Scientist: The target is the bacterial transcriptional regulator NsrR: MRLTLHTDYAFRILMHLTANNESLSTIDQIAKIYNISKNHLVKVVNTLVKAGFVEAIRGKGGGLRLAFKPKEINLGAVVRATEPDFALVECFLPTNSCIISPTCGLKHIFNKAISNFLKELDSYNLHDLSLNKEKIAGIAKI

The starting antibody Fv, numbered sequentially along each chain, is: VH: QVQLVQSGAEVKKPGESVKVSCKASGYNFAKHMHHWVRQAPGQGLEWMGWILPDADSTQYNEKFKGRVTITADKSTSTAYMELSSLRSEDTAVYYCARKDYRLDYWGQGTTVTVSS VL: DIQMTQSPSSLSASVGDRVTITCKASQNIFLNLAWYQQKPGKAPKLLISSISFLESGVPSRFSGSGSGTDFTLTISSLQPEDFATYFCQQGLKGRATFGQGTKVEIK

Backbone model:
Amino acid sequence: MRLTLHTDYAFRILMHLTANNESLSTIDQIAKIYNISKNHLVKVVNTLVKAGFVEAIRGKGGGLRLAFKPKEINLGAVVRATEPDFALVECFLPTNSCIISPTCGLKHIFNKAISNFLKELDSYNLHDLSLNKEKIAGIAKI
Amino acid sequence: QVQLVQSGAEVKKPGESVKVSCKASGYNFAKHMHHWVRQAPGQGLEWMGWILPDADSTQYNEKFKGRVTITADKSTSTAYMELSSLRSEDTAVYYCARKDYRLDYWGQGTTVTVSS
Amino acid sequence: DIQMTQSPSSLSASVGDRVTITCKASQNIFLNLAWYQQKPGKAPKLLISSISFLESGVPSRFSGSGSGTDFTLTISSLQPEDFATYFCQQGLKGRATFGQGTKVEIK
């Protein structure tokens, strides 16, 4: 099972904004620091803004910042907002017996496993992942 | 200590304008959004818009588009809300509120009465 | 536009009662729900952010729960100072959309 690049970039953006919460960050700044394609970053930012994890401020002097305190953003909530339906579960359902039956034992087992995976992530927040702000900010100013 | 102090009550006639001030102290004014929310007598809370002084950025509720102007003076740490073409239904208490992720500190409110 | 619908619009309760107020959003608002308390003649006071996160100084008898579109504020044992109007609020896209309010009155 593999989380998408979309989710990986979402966490990088959120950790960057956690470390730099005293100012607004532009997409250009984040793209340069993390060596991420602007096109991919715009799509990920849009997802985070639509889910309300990130505020986008328009105008000169605008940019991005967290919409929640880092302690308020649990990791499971981020994954739920950035992963489109855990398509790998759907891929295991092309078998004759699993596709049609709502009582298929394998489908229920996978749904439980995904639920437990998300519940484990729910016990952690962005504050638990935060690095020393000064160390990250110093690295980012390379 | 965070504090938001608003200008005093106003009585206006229909068609006039009102400008309410909100003076901030105890925090970095320019780095926080300042929201304006009104409450008509016996009614709920109605969001009007916000300003972020450092970004010189605003957003308005479309209901008030063309009638509301929100500004800030960073040198005096003061936000302003101006409502033009007043109507009797604009009679309300007008609040400013600081956003620190949420609207955690509110001004005391400014009563604006619009009557002929 | 996201609509926020509270229920009930008012309720009567006694000191010590368990009080439950619900708030429904017209679409998924993720974690973007806050609860405010307002007493007569006073500005609203923030109680809960991010569905369930109690603000500093808020008594532990207040709790929030819910997900997606359906949210609940609970007061486990009502106190005299809790008679007030309560508002839910969503903050998506920079807006601050409030529910219509729930007035909690002395029975």

Where does it sit?

Colleague: Across the target's strand residues Glu55 and Ile57, the loop from Ala67 to Lys69, and helical Ala51 and Glu72. Structures and binding effects here are model predictions, so experiments might show otherwise.

Scientist: The first round is VH Arg102→Lys, in CDR-H3. The arginine hydrogen-bonds to the target's Ala67 backbone and rests against Phe68. Is predicted binding lower or higher?

Colleague: Neither; essentially the same. Lysine only grazes those residues, suggesting that the arginine's contacts add little. Arginine stays.

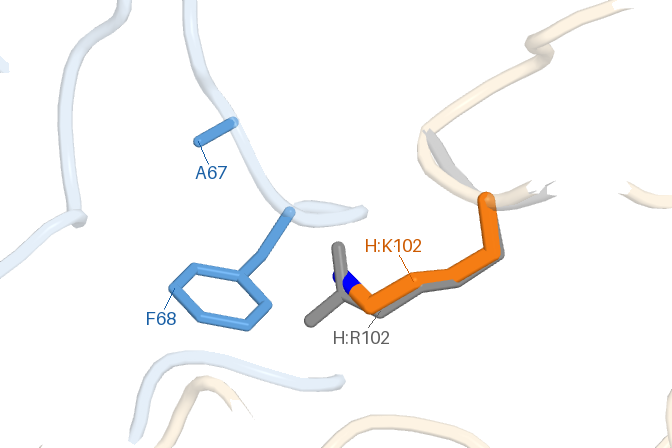
VH Arg102→Lys beside target Ala67 and Phe68, with the old side chain gray, the new one orange and the target's residues blue. Here and below, any dashes link polar atoms that lie close in one sampled model; only those that persist from model to model count as bonds in the text.

Scientist: In CDR-L1, VL Asn32 hydrogen-bonds to the target's Ala51 backbone and touches Phe68. Is predicted binding impaired by Asn32→Phe?

Colleague: Yes, severely, so it is dropped. No reliable bound arrangement emerges; the ring may simply be too large.

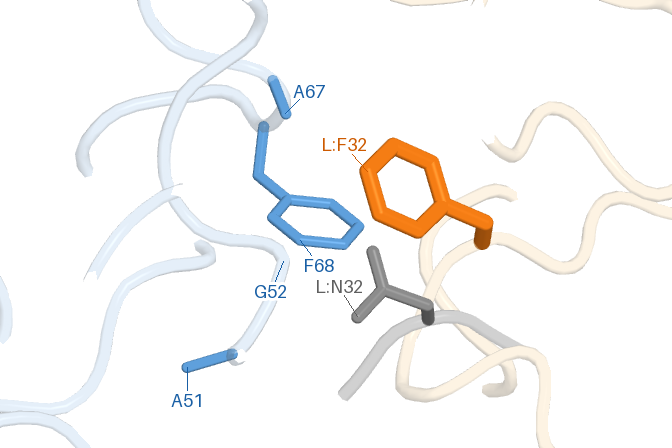
VL Asn32→Phe with target Ala51, Gly52, Ala67 and Phe68.

Scientist: VL Phe53, in CDR-L2, lies against the target's Glu72. Does Phe53→Asn improve modelled binding?

Colleague: No, it is a large regression, and the antibody's placement becomes uncertain. Perhaps the ring provides a broad surface that a small amide cannot replace. Phenylalanine stays.

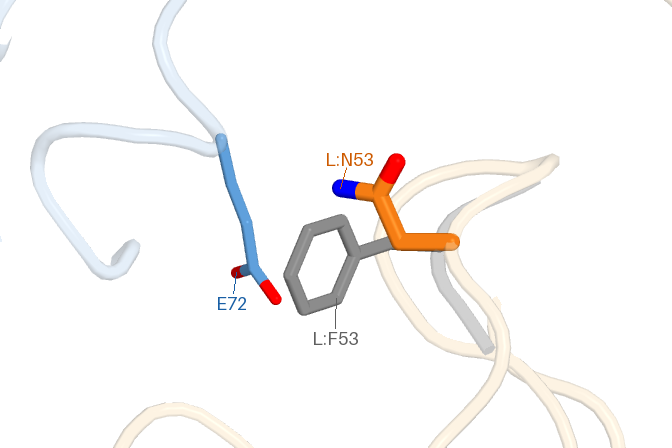
VL Phe53→Asn with target Glu72.

Scientist: VL Gly94, in CDR-L3, has no consistent contact with the target. Is predicted binding lower or higher after Gly94→Leu?

Colleague: Higher, making this the running best. Leucine reaches the target's Glu55 and Ile57, probably burying exposed strand surface. That seems to outweigh VH Lys99 now lying near the target's like-charged Arg65.

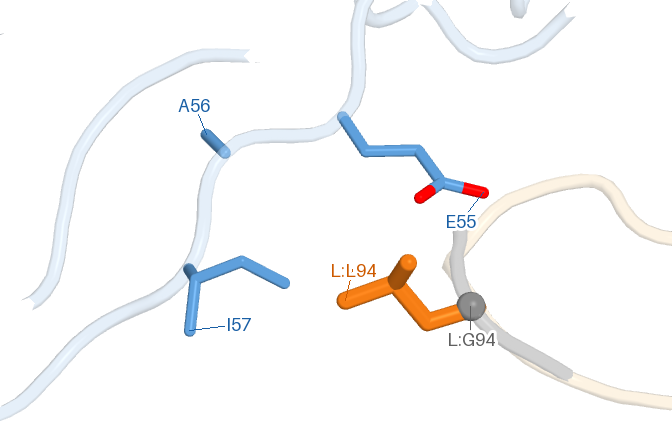
VL Gly94→Leu with target Glu55, Ala56 and Ile57.

Scientist: The framework residue VL Ser49 hydrogen-bonds to the target's Glu72. Is computed binding impaired by Ser49→Arg?

Colleague: Not at all; it's enhanced, and Arg49 joins Leu94 in the running best. It forms a salt bridge with target Glu72 and lies along both that residue and Lys69, despite sharing the lysine's charge. VL Glu55 also no longer sits close to target Glu72, so better charge pairing is a plausible cause.

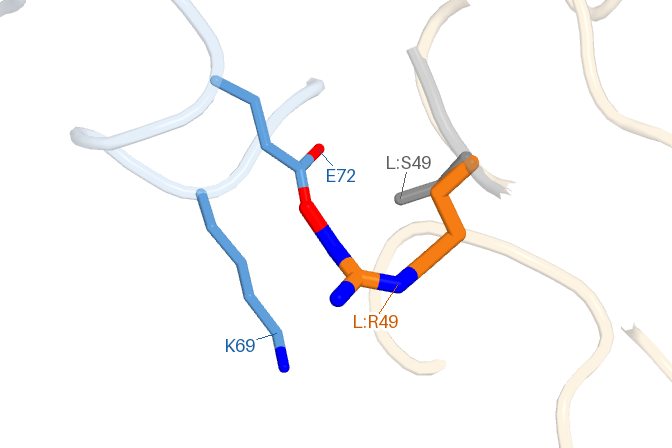
VL Ser49→Arg with target Lys69 and Glu72.

Scientist: VL Leu92, in CDR-L3, touches the target's Ala51. Is Leu92→Tyr a predicted improvement?

Colleague: No; binding is neither better nor worse, so leucine remains. Tyrosine hydrogen-bonds to the target's Lys50 backbone and contacts Lys50 and Gly52, while VH Lys31 gains a bond to the target's Glu22 backbone. But VL Leu31 loses target Phe53, and VL Asn32 loses its hydrogen bond. The gains and losses may cancel.

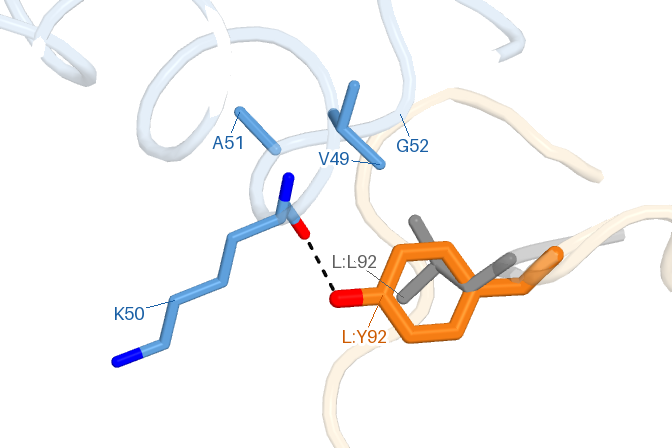
VL Leu92→Tyr with target Val49, Lys50, Ala51 and Gly52.

Scientist: In CDR-H2, VH Ser57 hydrogen-bonds to the target's Arg58 backbone. Is modelled binding lower or higher after Ser57→Trp?

Colleague: Much lower, so serine is kept. Tryptophan leans on target Ile57 and Arg58, but the hydrogen bond disappears and VL Leu94 loses touch with Ile57. The bulky ring probably disturbs the fit along that strand.

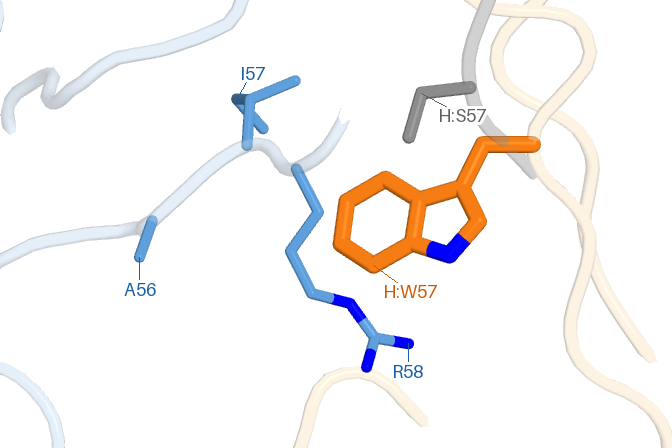
VH Ser57→Trp with target Ala56, Ile57 and Arg58.

Scientist: VL Phe30, in CDR-L1, touches the target's Ala51 and Ala81. Is predicted binding impaired by Phe30→Met?

Colleague: No, it's preserved, though without a gain to carry forward. Methionine keeps only Ala51, and the same shifts occur at VH Lys31, VL Leu31 and VL Asn32 as with Tyr92. A flexible hydrophobic side chain apparently suffices.

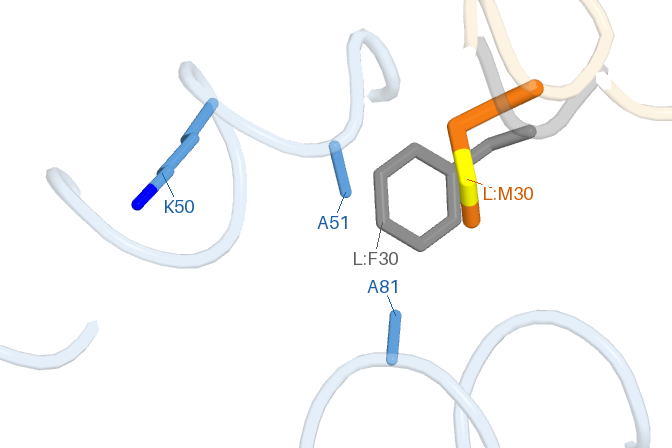
VL Phe30→Met with target Lys50, Ala51 and Ala81.

Scientist: Back to VH Arg102, with its contacts to target Ala67 and Phe68. Does Arg102→Ser improve computed binding?

Colleague: No; it is neither better nor worse, and the running best stands. Serine makes no lasting target contact, so neither length nor positive charge seems essential here.

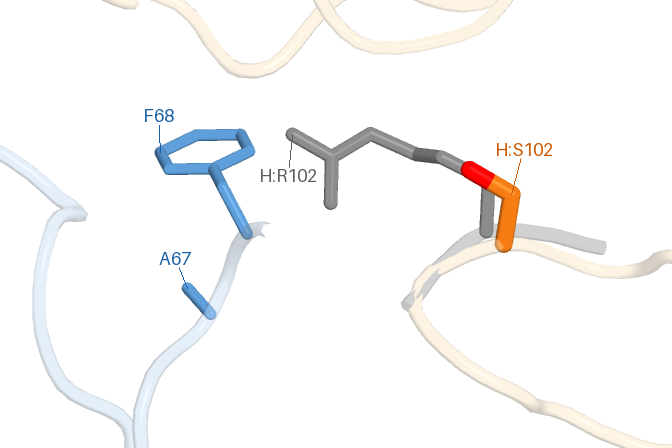
VH Arg102→Ser with target Ala67 and Phe68.

Scientist: VH Lys99, in CDR-H3, forms a salt bridge with the target's Glu55, near its Arg65. Is predicted binding lower or higher after Lys99→His?

Colleague: Essentially the same, and lysine stays. Histidine hydrogen-bonds to target Glu55, while VL Leu94 slips off Ile57. Less repulsion from Arg65 may offset those weaker contacts.

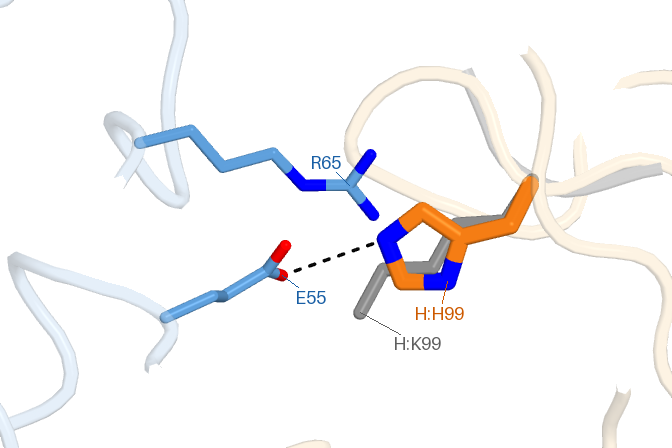
VH Lys99→His with target Glu55 and Arg65.

Scientist: In the running best, VL Asn32 bonds to the target's Ala51 backbone and touches Gly52 and Phe68. Is modelled binding impaired by Asn32→Glu?

Colleague: Yes, heavily, and it is discarded. Glutamate still touches Gly52 and Phe68 but lacks the hydrogen bond, and VL Leu31 loses target Phe53. Placing a negative charge near the target's Glu55 is the likely cost.

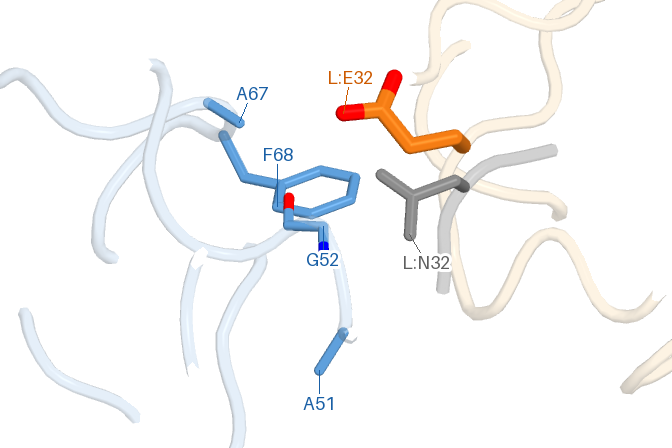
VL Asn32→Glu with target Ala51, Gly52, Ala67 and Phe68.

Scientist: What about VH Arg102→Ile, replacing the arginine that meets target Ala67 and Phe68? Is that a predicted improvement?

Colleague: No, a regression, so arginine remains. Like serine, isoleucine has no stable target contact, so that alone cannot explain it. VH Ser57 and VL Asn32 lose their hydrogen bonds and VL Leu31 loses target Phe53, although VH Lys31 gains its bond to target Glu22. A branched, nonpolar residue may unsettle the loop where polar ones do not.

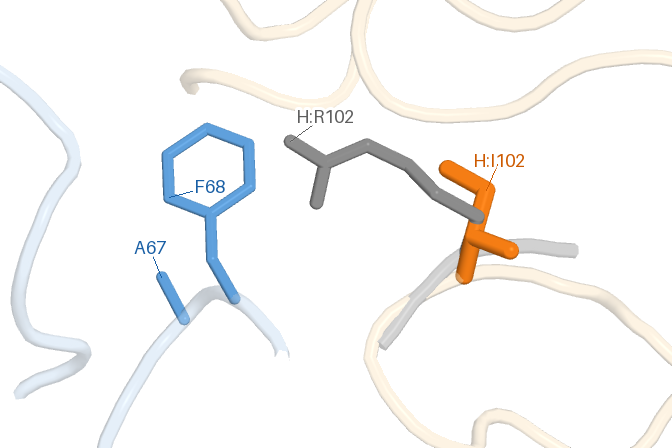
VH Arg102→Ile with target Ala67 and Phe68.

Scientist: VL Leu31, in CDR-L1, nestles among the target's Phe53, Phe68 and Ala77. Is computed binding lower or higher after Leu31→Trp?

Colleague: Lower, so leucine is retained. Tryptophan keeps Phe68 and Ala77 but loses Phe53. VL Asn32 gives up its hydrogen bond and VL Ser50 fits less closely against target Glu72, though VH Lys31 again bonds to target Glu22. This hydrophobic patch seems too snug for the ring.

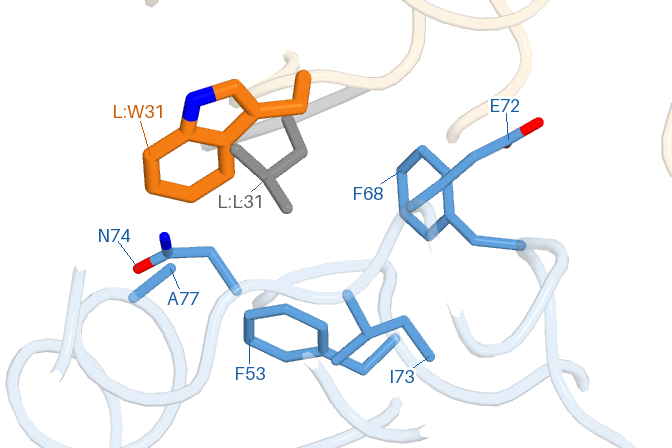
VL Leu31→Trp with target Phe53, Phe68, Glu72, Ile73, Asn74 and Ala77.

Scientist: Take VL Asn32 again, bonded to target Ala51 and touching Gly52 and Phe68. Is predicted binding impaired by Asn32→Val?

Colleague: No, it's preserved, and the running best is unchanged. Valine keeps Gly52 and Phe68 without the hydrogen bond, while VL Leu31 loses target Phe53. Set beside phenylalanine and glutamate, this suggests that being compact and uncharged matters more than that bond.

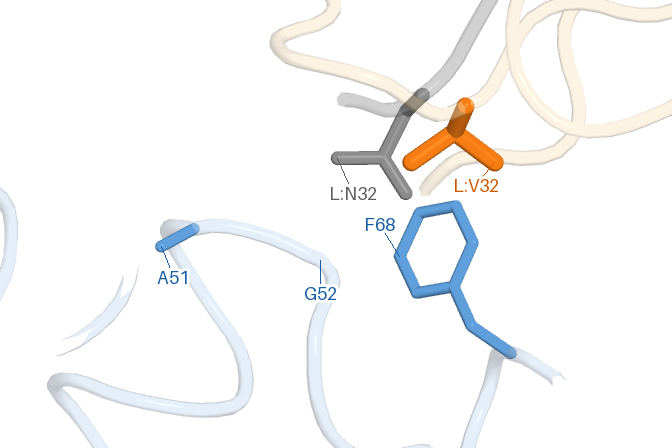
VL Asn32→Val with target Ala51, Gly52 and Phe68.

Scientist: VL Ser50, in CDR-L2, touches the target's Phe68 and Glu72 and hydrogen-bonds to the latter. Does Ser50→Thr improve modelled binding?

Colleague: Yes, an improvement, and it enters the running best. Threonine makes the same contacts, so they don't explain the gain. Its extra methyl may fill space or steady the hydroxyl.

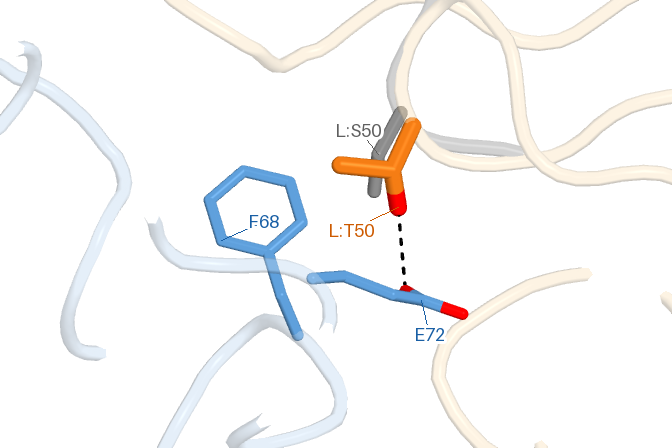
VL Ser50→Thr with target Phe68 and Glu72.

Scientist: Which design is best overall?

Colleague: The one carrying VL Ser49→Arg/Ser50→Thr/Gly94→Leu, predicted to bind far better than the start, with a confidently modelled interface: VH: QVQLVQSGAEVKKPGESVKVSCKASGYNFAKHMHHWVRQAPGQGLEWMGWILPDADSTQYNEKFKGRVTITADKSTSTAYMELSSLRSEDTAVYYCARKDYRLDYWGQGTTVTVSS VL: DIQMTQSPSSLSASVGDRVTITCKASQNIFLNLAWYQQKPGKAPKLLIRTISFLESGVPSRFSGSGSGTDFTLTISSLQPEDFATYFCQQGLKLRATFGQGTKVEIK

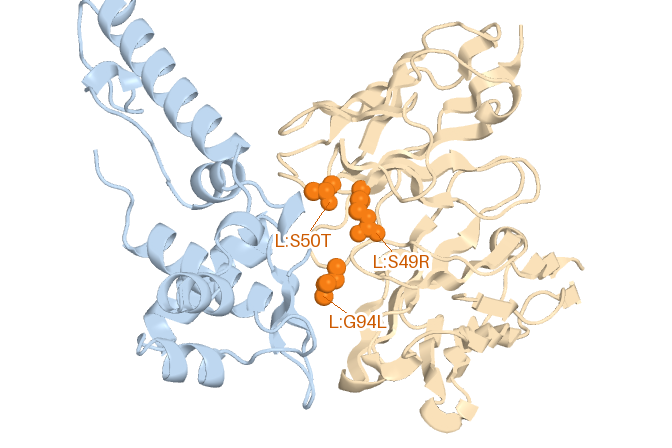
The final complex, with the target pale blue, the binder pale orange and side chains that differ from the start as orange spheres.

Scientist: So what does this target want from a binder?

Colleague: The predictions favor hydrophobic cover for the target's Ile57, supplied by VL Leu94 with VH Trp50 and Leu52, and a small hydrogen-bonding residue at VH 57. Around target Phe68, they favor leucine at VL 31, something compact and neutral at VL 32, and threonine at VL 50. VH Tyr101 spans target Leu66 to Lys69, though no round tests it.

Target Glu72 suits the VL Thr50 hydroxyl, the VL Phe53 ring and VL Arg49, although the arginine's salt bridge is absent from the final model. Target Glu55 accepts lysine or histidine at VH 99. VL 30 and 92 allow some variation, as does VH 102 among the polar residues tried.

The predictions argue against large rings at VL 31, VL 32 and VH 57, negative charge at VL 32, isoleucine at VH 102, and trading VL Phe53 for a small polar residue.